# Designing a minibinder for a Collimonas DUF4019 protein

The target is the DUF4019 domain-containing protein from Collimonas sp. OK412.

Target sequence: MKRIFNLIPGLFICLLASMSNGAIAQESTSADALIQKGLVVLQQIDGNATGDVWENAASFVKMRILKETFVKNMNQARSTIGAVSGRRWASVVRIRYDADIQNTPAGLYANIDYATDLKDGHTVFELISFQLDPNGVWRMTGYVPRDKQ

Starting binder: MRRRVISAFMEADPADAPPPRTPAERRALARRAADLLRAEAAREGSPNLLRAADLIDLGLLRVVPGVQEFLGPDGTRVRARVLWLLPRRDDDD

The predicted pose of the binder on its target:
Amino acid sequence: MKRIFNLIPGLFICLLASMSNGAIAQESTSADALIQKGLVVLQQIDGNATGDVWENAASFVKMRILKETFVKNMNQARSTIGAVSGRRWASVVRIRYDADIQNTPAGLYANIDYATDLKDGHTVFELISFQLDPNGVWRMTGYVPRDKQ
Amino acid sequence: MRRRVISAFMEADPADAPPPRTPAERRALARRAADLLRAEAAREGSPNLLRAADLIDLGLLRVVPGVQEFLGPDGTRVRARVLWLLPRRDDDD
């Protein structure tokens, strides 16, 4: 029993350490990563999980807007469009602000715009915005549904 | 304050560029967008960008320049110049 575990402990420990070190890494800034994370947020909004969207929003958002106000406004914005049949990403923008301005903290931001097909045959547009936080996590900062691009 | 666009197929610079007026200008914009998407895909390993470039070449996506406006959580308006990748339309309105 004791003799067996000496042969593998180093490899097993290295794998665990690698996984632990990966957990502190910055989230990918790739278009694919952002597109996918935006779709997850849109699915949460579709499912009336907008309280969870607020919990994971950027800290400056959470400090400026109460959860119940955010949920009310988000659900109202989503209610302006009908049932969704599909979504296709249409645009990805990454913007870096080098210094704080009044209402925009410095940092890296991303906007993903989706062309959203509705079950009634119309196409609308939905923007999801993120800010990369100091811990390297993309945090939601905005949702803007609209009829035109 | 300084703002830099990082995505190769998007521009956040507020300087106006007119939309393409002719079929030749639209084709030139489409080629440039596909080139930018492929260059970005090569840098970051994003298959969605590569697929979009292929669809532009096949005439299945059109490239639409414009201005994206969005509201921050405090109601501030932010404007960015963008290229939208939209399905080809047969009826041009």

All structures and effects described here come from computer prediction, and none has been measured.

1. What happens when the binder's methionine 1 is changed to glutamine? Predicted affinity is about the same, so the starting design remains the running best. Met1, at the binder's tip, rests against the target's Ile101, whereas the more polar Gln1 only grazes it. This small hydrophobic contact seems to contribute little.

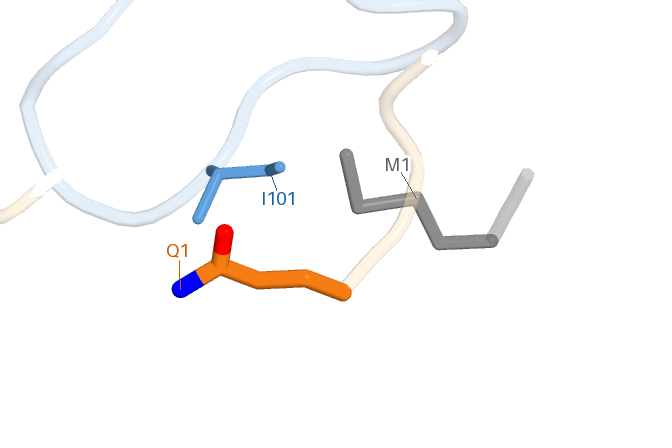
Methionine 1 to glutamine near target Ile101, with the old binder laid onto the new pose; in close-ups, old side chains are gray, new ones orange and target residues blue. Only one of the repeated predictions is pictured each time, with dashes for its possible hydrogen bonds; the text goes by what most predictions agree on, which may be fewer bonds.

2. How does arginine 3 to tyrosine, in the binder's first strand, fare? The predicted effect is positive, and this mutant becomes the running best. Both side chains lie against the target's Ile95 and Tyr97, but an aromatic ring probably suits that largely nonpolar surface better than a flexible, charged chain. Elsewhere, the backbone of binder Leu83 gains a hydrogen bond to target Ser91.

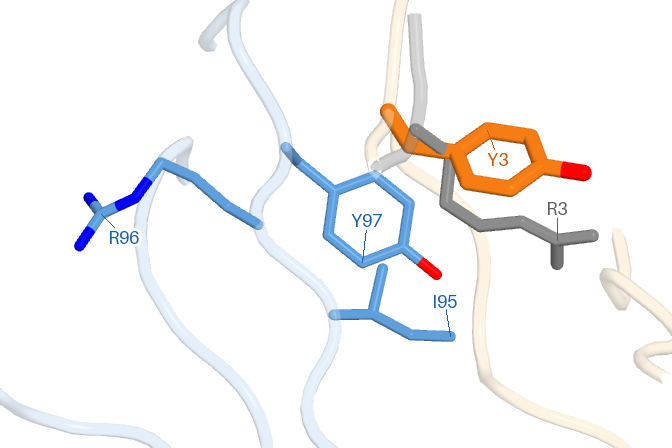
Arginine 3 to tyrosine, beside target Ile95, Arg96 and Tyr97.

3. Further along that strand, what comes of isoleucine 6 to phenylalanine? Predicted affinity is higher, and Phe6 joins Tyr3 in the running best. Ile6 packs against target Arg94 and pairs with its backbone, while Phe6 instead meets Leu11, near the target's N-terminus. Binder Phe9 also gains contact with target Trp89 and Ser91, and binder Gln68 with target Asn111. The benefit may lie in how the surrounding interface settles as much as in the ring's own contact.

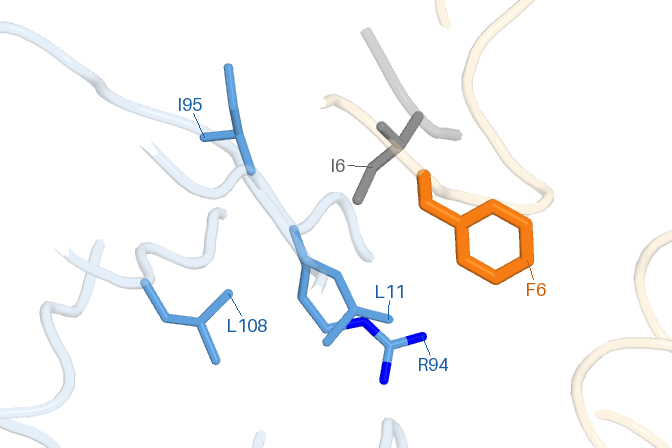
Isoleucine 6 to phenylalanine, with target Leu11, Arg94, Ile95 and Leu108.

4. What if tyrosine 3 is changed to glycine? The predicted effect is negative, so Tyr3 stays. Glycine has no side chain to cover the target's Ile95 and Tyr97, and it makes no lasting contact. Its flexibility may also loosen the strand. The position appears to reward bulk, with tyrosine ahead of both arginine and glycine.

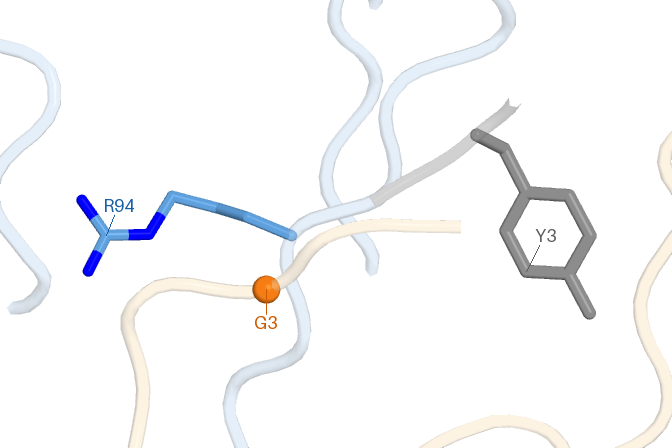
Tyrosine 3 to glycine, with target Arg94 and the old binder laid onto the new pose.

5. Next door, what does arginine 4 to tryptophan do? Predicted affinity is far lower, and the mutation is dropped. Arg4 pairs its backbone with target Arg96 and forms a salt bridge with target Asp98. Tryptophan cannot supply that charge, which may be part of the problem, but the mutant cannot be placed reliably enough to inspect its contacts.

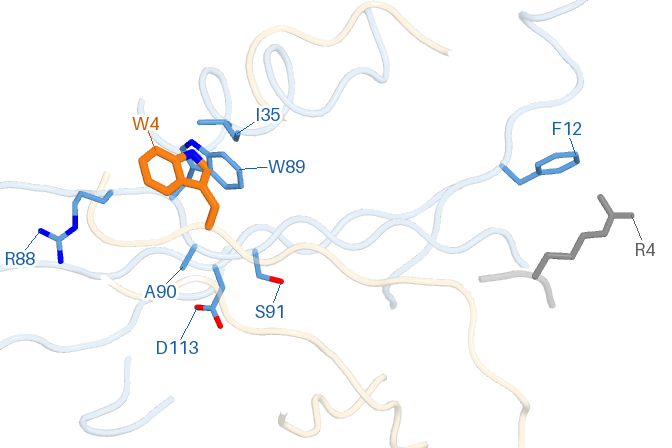
Arginine 4 to tryptophan, laid onto the earlier design's pose, with target residues including Arg88, Trp89 and Asp113.

6. And arginine 4 to proline? The predicted effect is negative, though less severe than with tryptophan, and Arg4 is kept. Pro4 holds on to neither target Arg96 nor Asp98, and binder Arg2 loses its backbone bond to Asp98 as well. Proline lacks the amide hydrogen used in strand pairing. Both replacements also remove the positive charge, suggesting that the salt bridge matters.

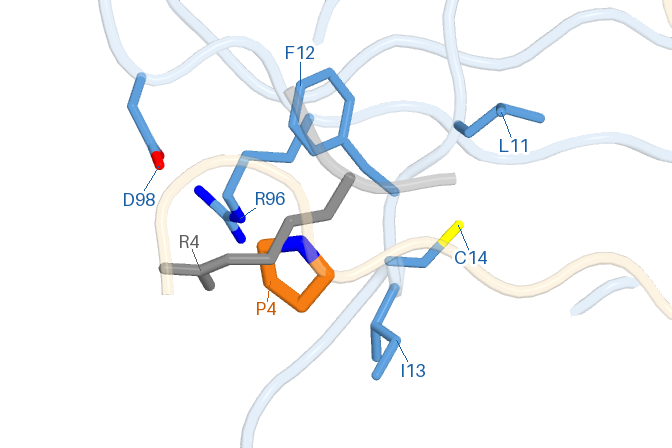
Proline in place of arginine 4, with target residues including Leu11, Arg96 and Asp98.

7. In the binder's second helix, what follows from proline 47 to serine? Predicted affinity hardly moves, and the running best stands. Pro47 only brushes target Asp32, whereas Ser47 hydrogen-bonds to it through the backbone, and binder Asn48 gains contacts with target Ile35 and Trp89. However, binder Pro65 loses its bond to target Gln149, and binder Gln68 its packing on target Asn111. The gains and losses may cancel.

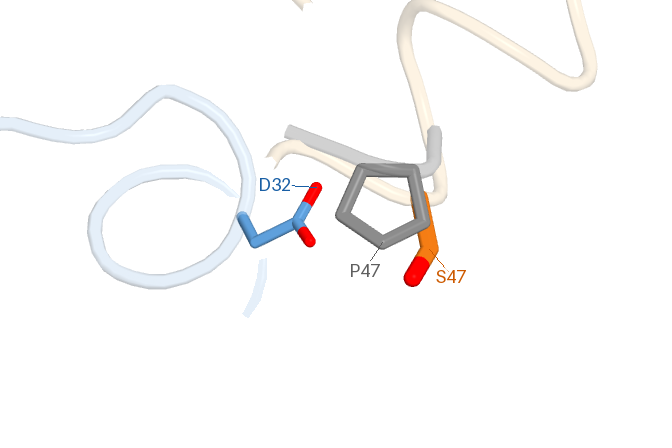
Proline 47 to serine, next to target Asp32.

8. How does the second strand respond to valine 64 to glutamate? The predicted effect is strongly negative, so Val64 remains. Valine packs against Gln149, the target's last residue, while the mutant yields no trustworthy binding arrangement. A charge may be costly in this spot, or the strand may miss valine's preference for sheet structure. The contacts cannot settle which.

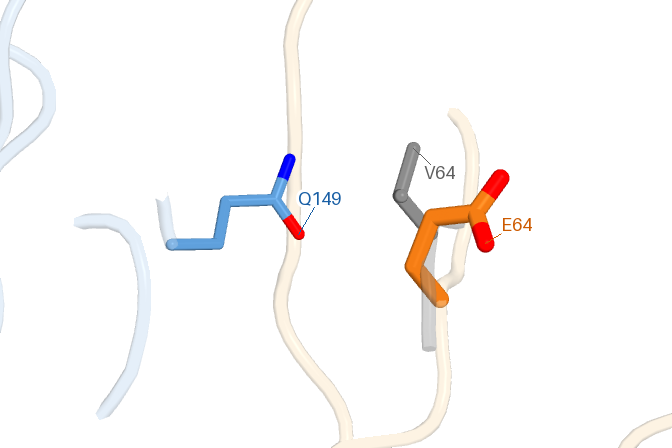
Valine 64 to glutamate, near target Gln149.

9. What about phenylalanine 6 to leucine together with glutamate 44 to arginine? Predicted affinity is much lower, and neither mutation is kept. In the running best, Phe6 touches target Leu11. Glu44, in the first helix, packs on target Ser30, hydrogen-bonds to the backbone of Ala31 and forms a salt bridge with Arg94. The mutant's placement is too uncertain to read. Repulsion between binder Arg44 and target Arg94 is plausible, but the smaller side chain at position 6 could contribute too.

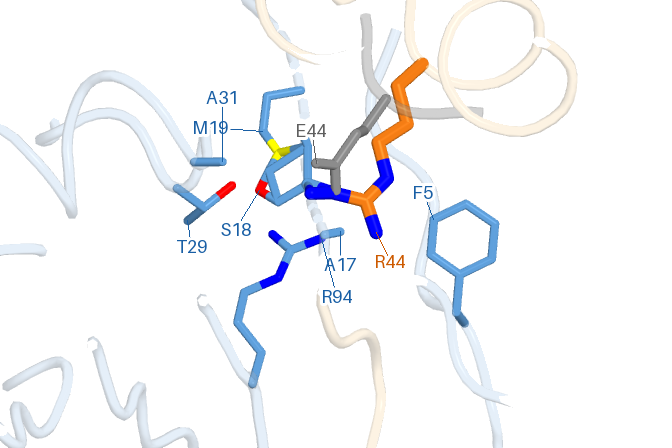
Glutamate 44 to arginine, with target residues including Thr29, Ala31 and Arg94.

10. In the loop after the first strand, what is the effect of phenylalanine 9 to arginine? Predicted affinity is lower, leaving Phe9 in place. Its ring lies across the target's Trp89, Ser91 and Val92, whereas Arg9 finds no stable partner. The salt bridge from binder Arg4 to target Asp98 also disappears. This mostly hydrophobic patch probably prefers a ring to a charge.

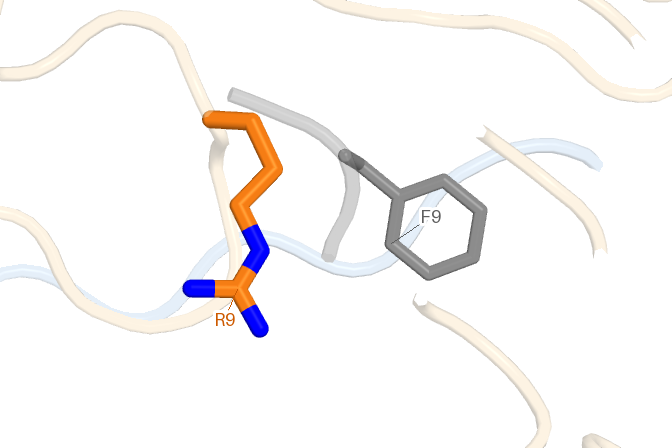
Phenylalanine 9 to arginine, with the old binder laid onto the new pose and no target residue close enough to draw.

11. Does arginine 77 to tyrosine, in the third strand, make a difference? The predicted effect is neutral, and the mutation is not adopted. Binder Arg77 sits near the like-charged Arg3 of the target, and Tyr77 makes no persistent contact. Any relief from repulsion may be small, or offset by binder Ser7 and Pro65 losing touch with target Val93 and Gln149, respectively.

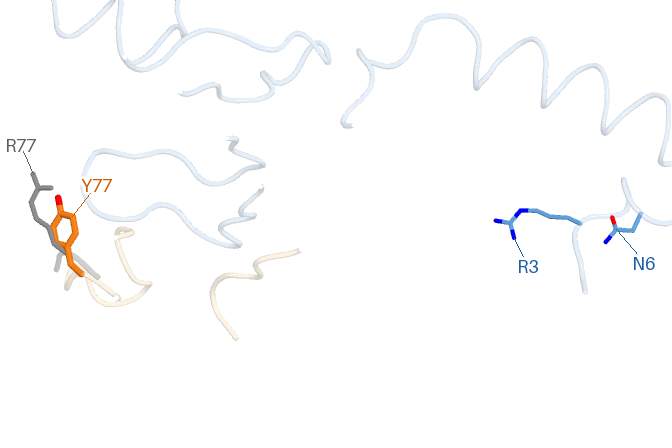
Arginine 77 to tyrosine, with target Arg3 and Asn6.

12. What results from pairing glutamate 44 to arginine with leucine 49 to valine? Predicted affinity is far lower, and the running best is unchanged. Leu49, in the second helix, packs on target Ala31 and Trp89, which the shorter valine might struggle to reach, though no dependable model of the complex emerges. Both mutants carrying Arg44 fare very poorly, consistent with repulsion from target Arg94, but neither tests it alone.

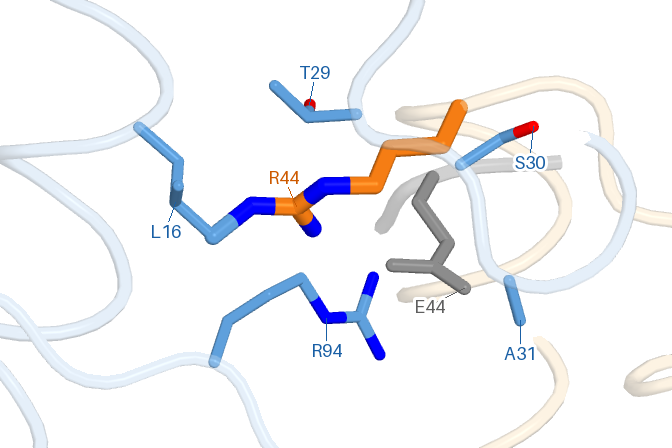
Arginine replacing glutamate 44, with target residues including Ser30, Ala31 and Arg94.

13. How do glutamate 40 to isoleucine and leucine 49 to phenylalanine fare together? The predicted effect is negative, and both are set aside. Glu40, in the first helix, has a salt bridge with target Arg94, which Ile40 scarcely reaches. Phe49 keeps leucine's contacts with target Ala31 and Trp89 and adds Val92. The binder shifts, however, and its Ser7 and Phe9 lose their hold on that same Val92. The lost charge, crowding by the larger ring, or both could be responsible.

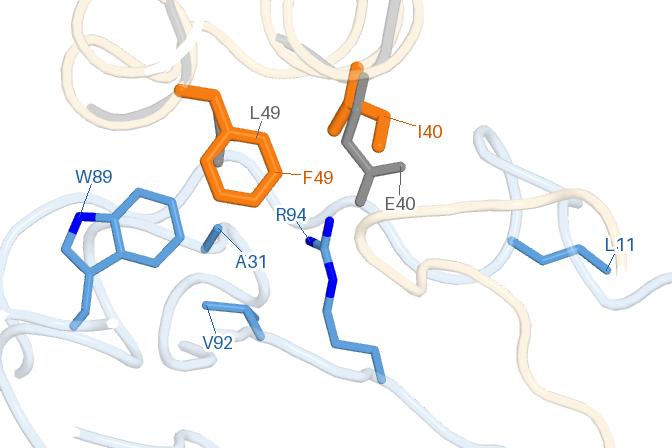
Leucine 49 to phenylalanine and glutamate 40 to isoleucine, with target Leu11, Ala31, Trp89, Val92 and Arg94.

14. Back in the third strand, what do leucine 83 to lysine and tryptophan 84 to tyrosine bring? Predicted affinity is higher, making this mutant the running best. Lys83 keeps leucine's backbone bond to target Ser91. Tyr84 retains tryptophan's packing on target Ala90, Ser91, Asp113 and Gln149 and its hydrogen bond to Asp113, while adding packing on Phe125 and a hydrogen bond to Arg146. A hydroxyl that both donates and accepts hydrogen bonds may suit this mixed surface, although the two mutations cannot be credited separately.

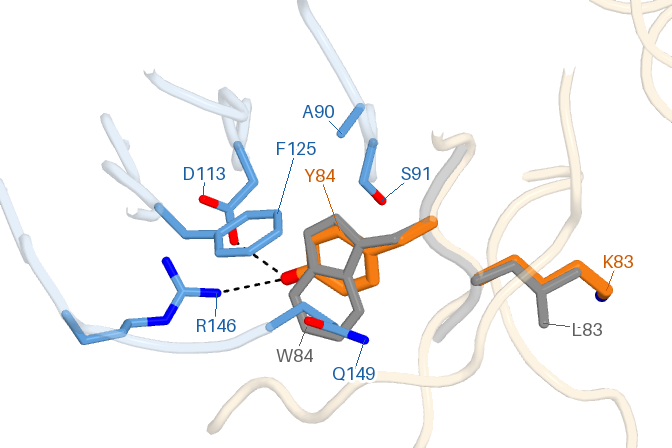
Tryptophan 84 to tyrosine and leucine 83 to lysine, with target Ala90, Ser91, Asp113, Phe125, Arg146 and Gln149.

15. What happens with arginine 2 to glutamine plus glutamate 44 to tyrosine? Predicted affinity is essentially unchanged, so the running best is retained. Gln2 gives up arginine's backbone bond to target Asp98 and only skims that region. Tyr44 loses glutamate's salt bridge with target Arg94 and its bond to Ala31, but packs on Ser30 and Arg94. The salt bridge therefore seems replaceable, at least in this combination, perhaps because a ring can lie along an arginine.

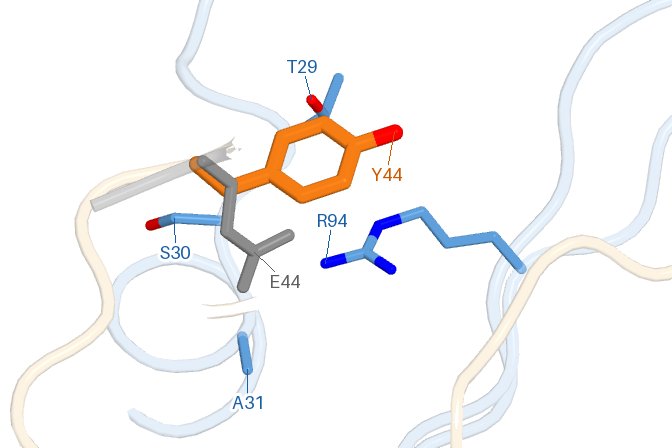
Glutamate 44 to tyrosine, with target Thr29, Ser30, Ala31 and Arg94.

The best design overall is mutant 14, which carries arginine 3 to tyrosine, isoleucine 6 to phenylalanine, leucine 83 to lysine and tryptophan 84 to tyrosine. Its predicted affinity is far higher than the starting binder's, and its interface is modelled with confidence. In this model, Phe6 pairs with the backbone of target Arg94 and no longer packs on Leu11, so that earlier contact deserves little weight.

Final binder: MRYRVFSAFMEADPADAPPPRTPAERRALARRAADLLRAEAAREGSPNLLRAADLIDLGLLRVVPGVQEFLGPDGTRVRARVKYLLPRRDDDD

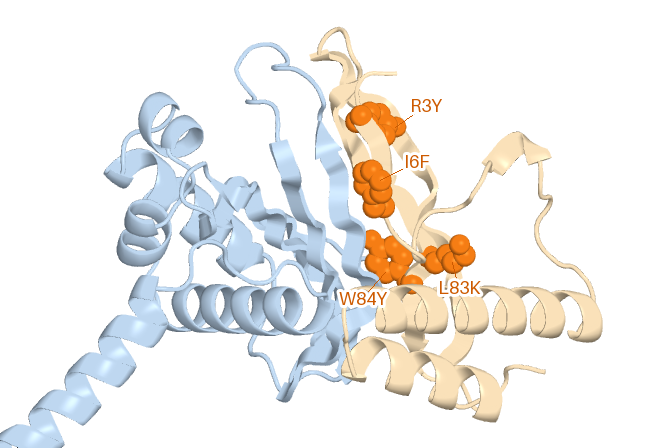
The whole final complex, with the target pale blue, the binder pale orange and the side chains that differ from the start as orange spheres.

For this target, the predictions favor a binder that pairs its backbone with the stretch from Ala90 to Asp98 and covers nearby surfaces with aromatic side chains. That means binder Tyr3 on target Ile95 and Tyr97, phenylalanine at position 6, and Phe9 on target Trp89 and Val92. Tyr84, introduced alongside Lys83, reaches target Asp113, Phe125 and Arg146. The predictions also favor keeping binder Arg4 opposite target Asp98, and valine at position 64. Less certainly, since they were changed only in pairs, they favor binder Glu40 and either Glu44 or Tyr44 beside target Arg94, with Leu49 against target Trp89. Positions 1, 47 and 77 tolerate the changes tried. The choices to avoid are glycine at 3, tryptophan or proline at 4, arginine at 9, glutamate at 64 and probably arginine at 44.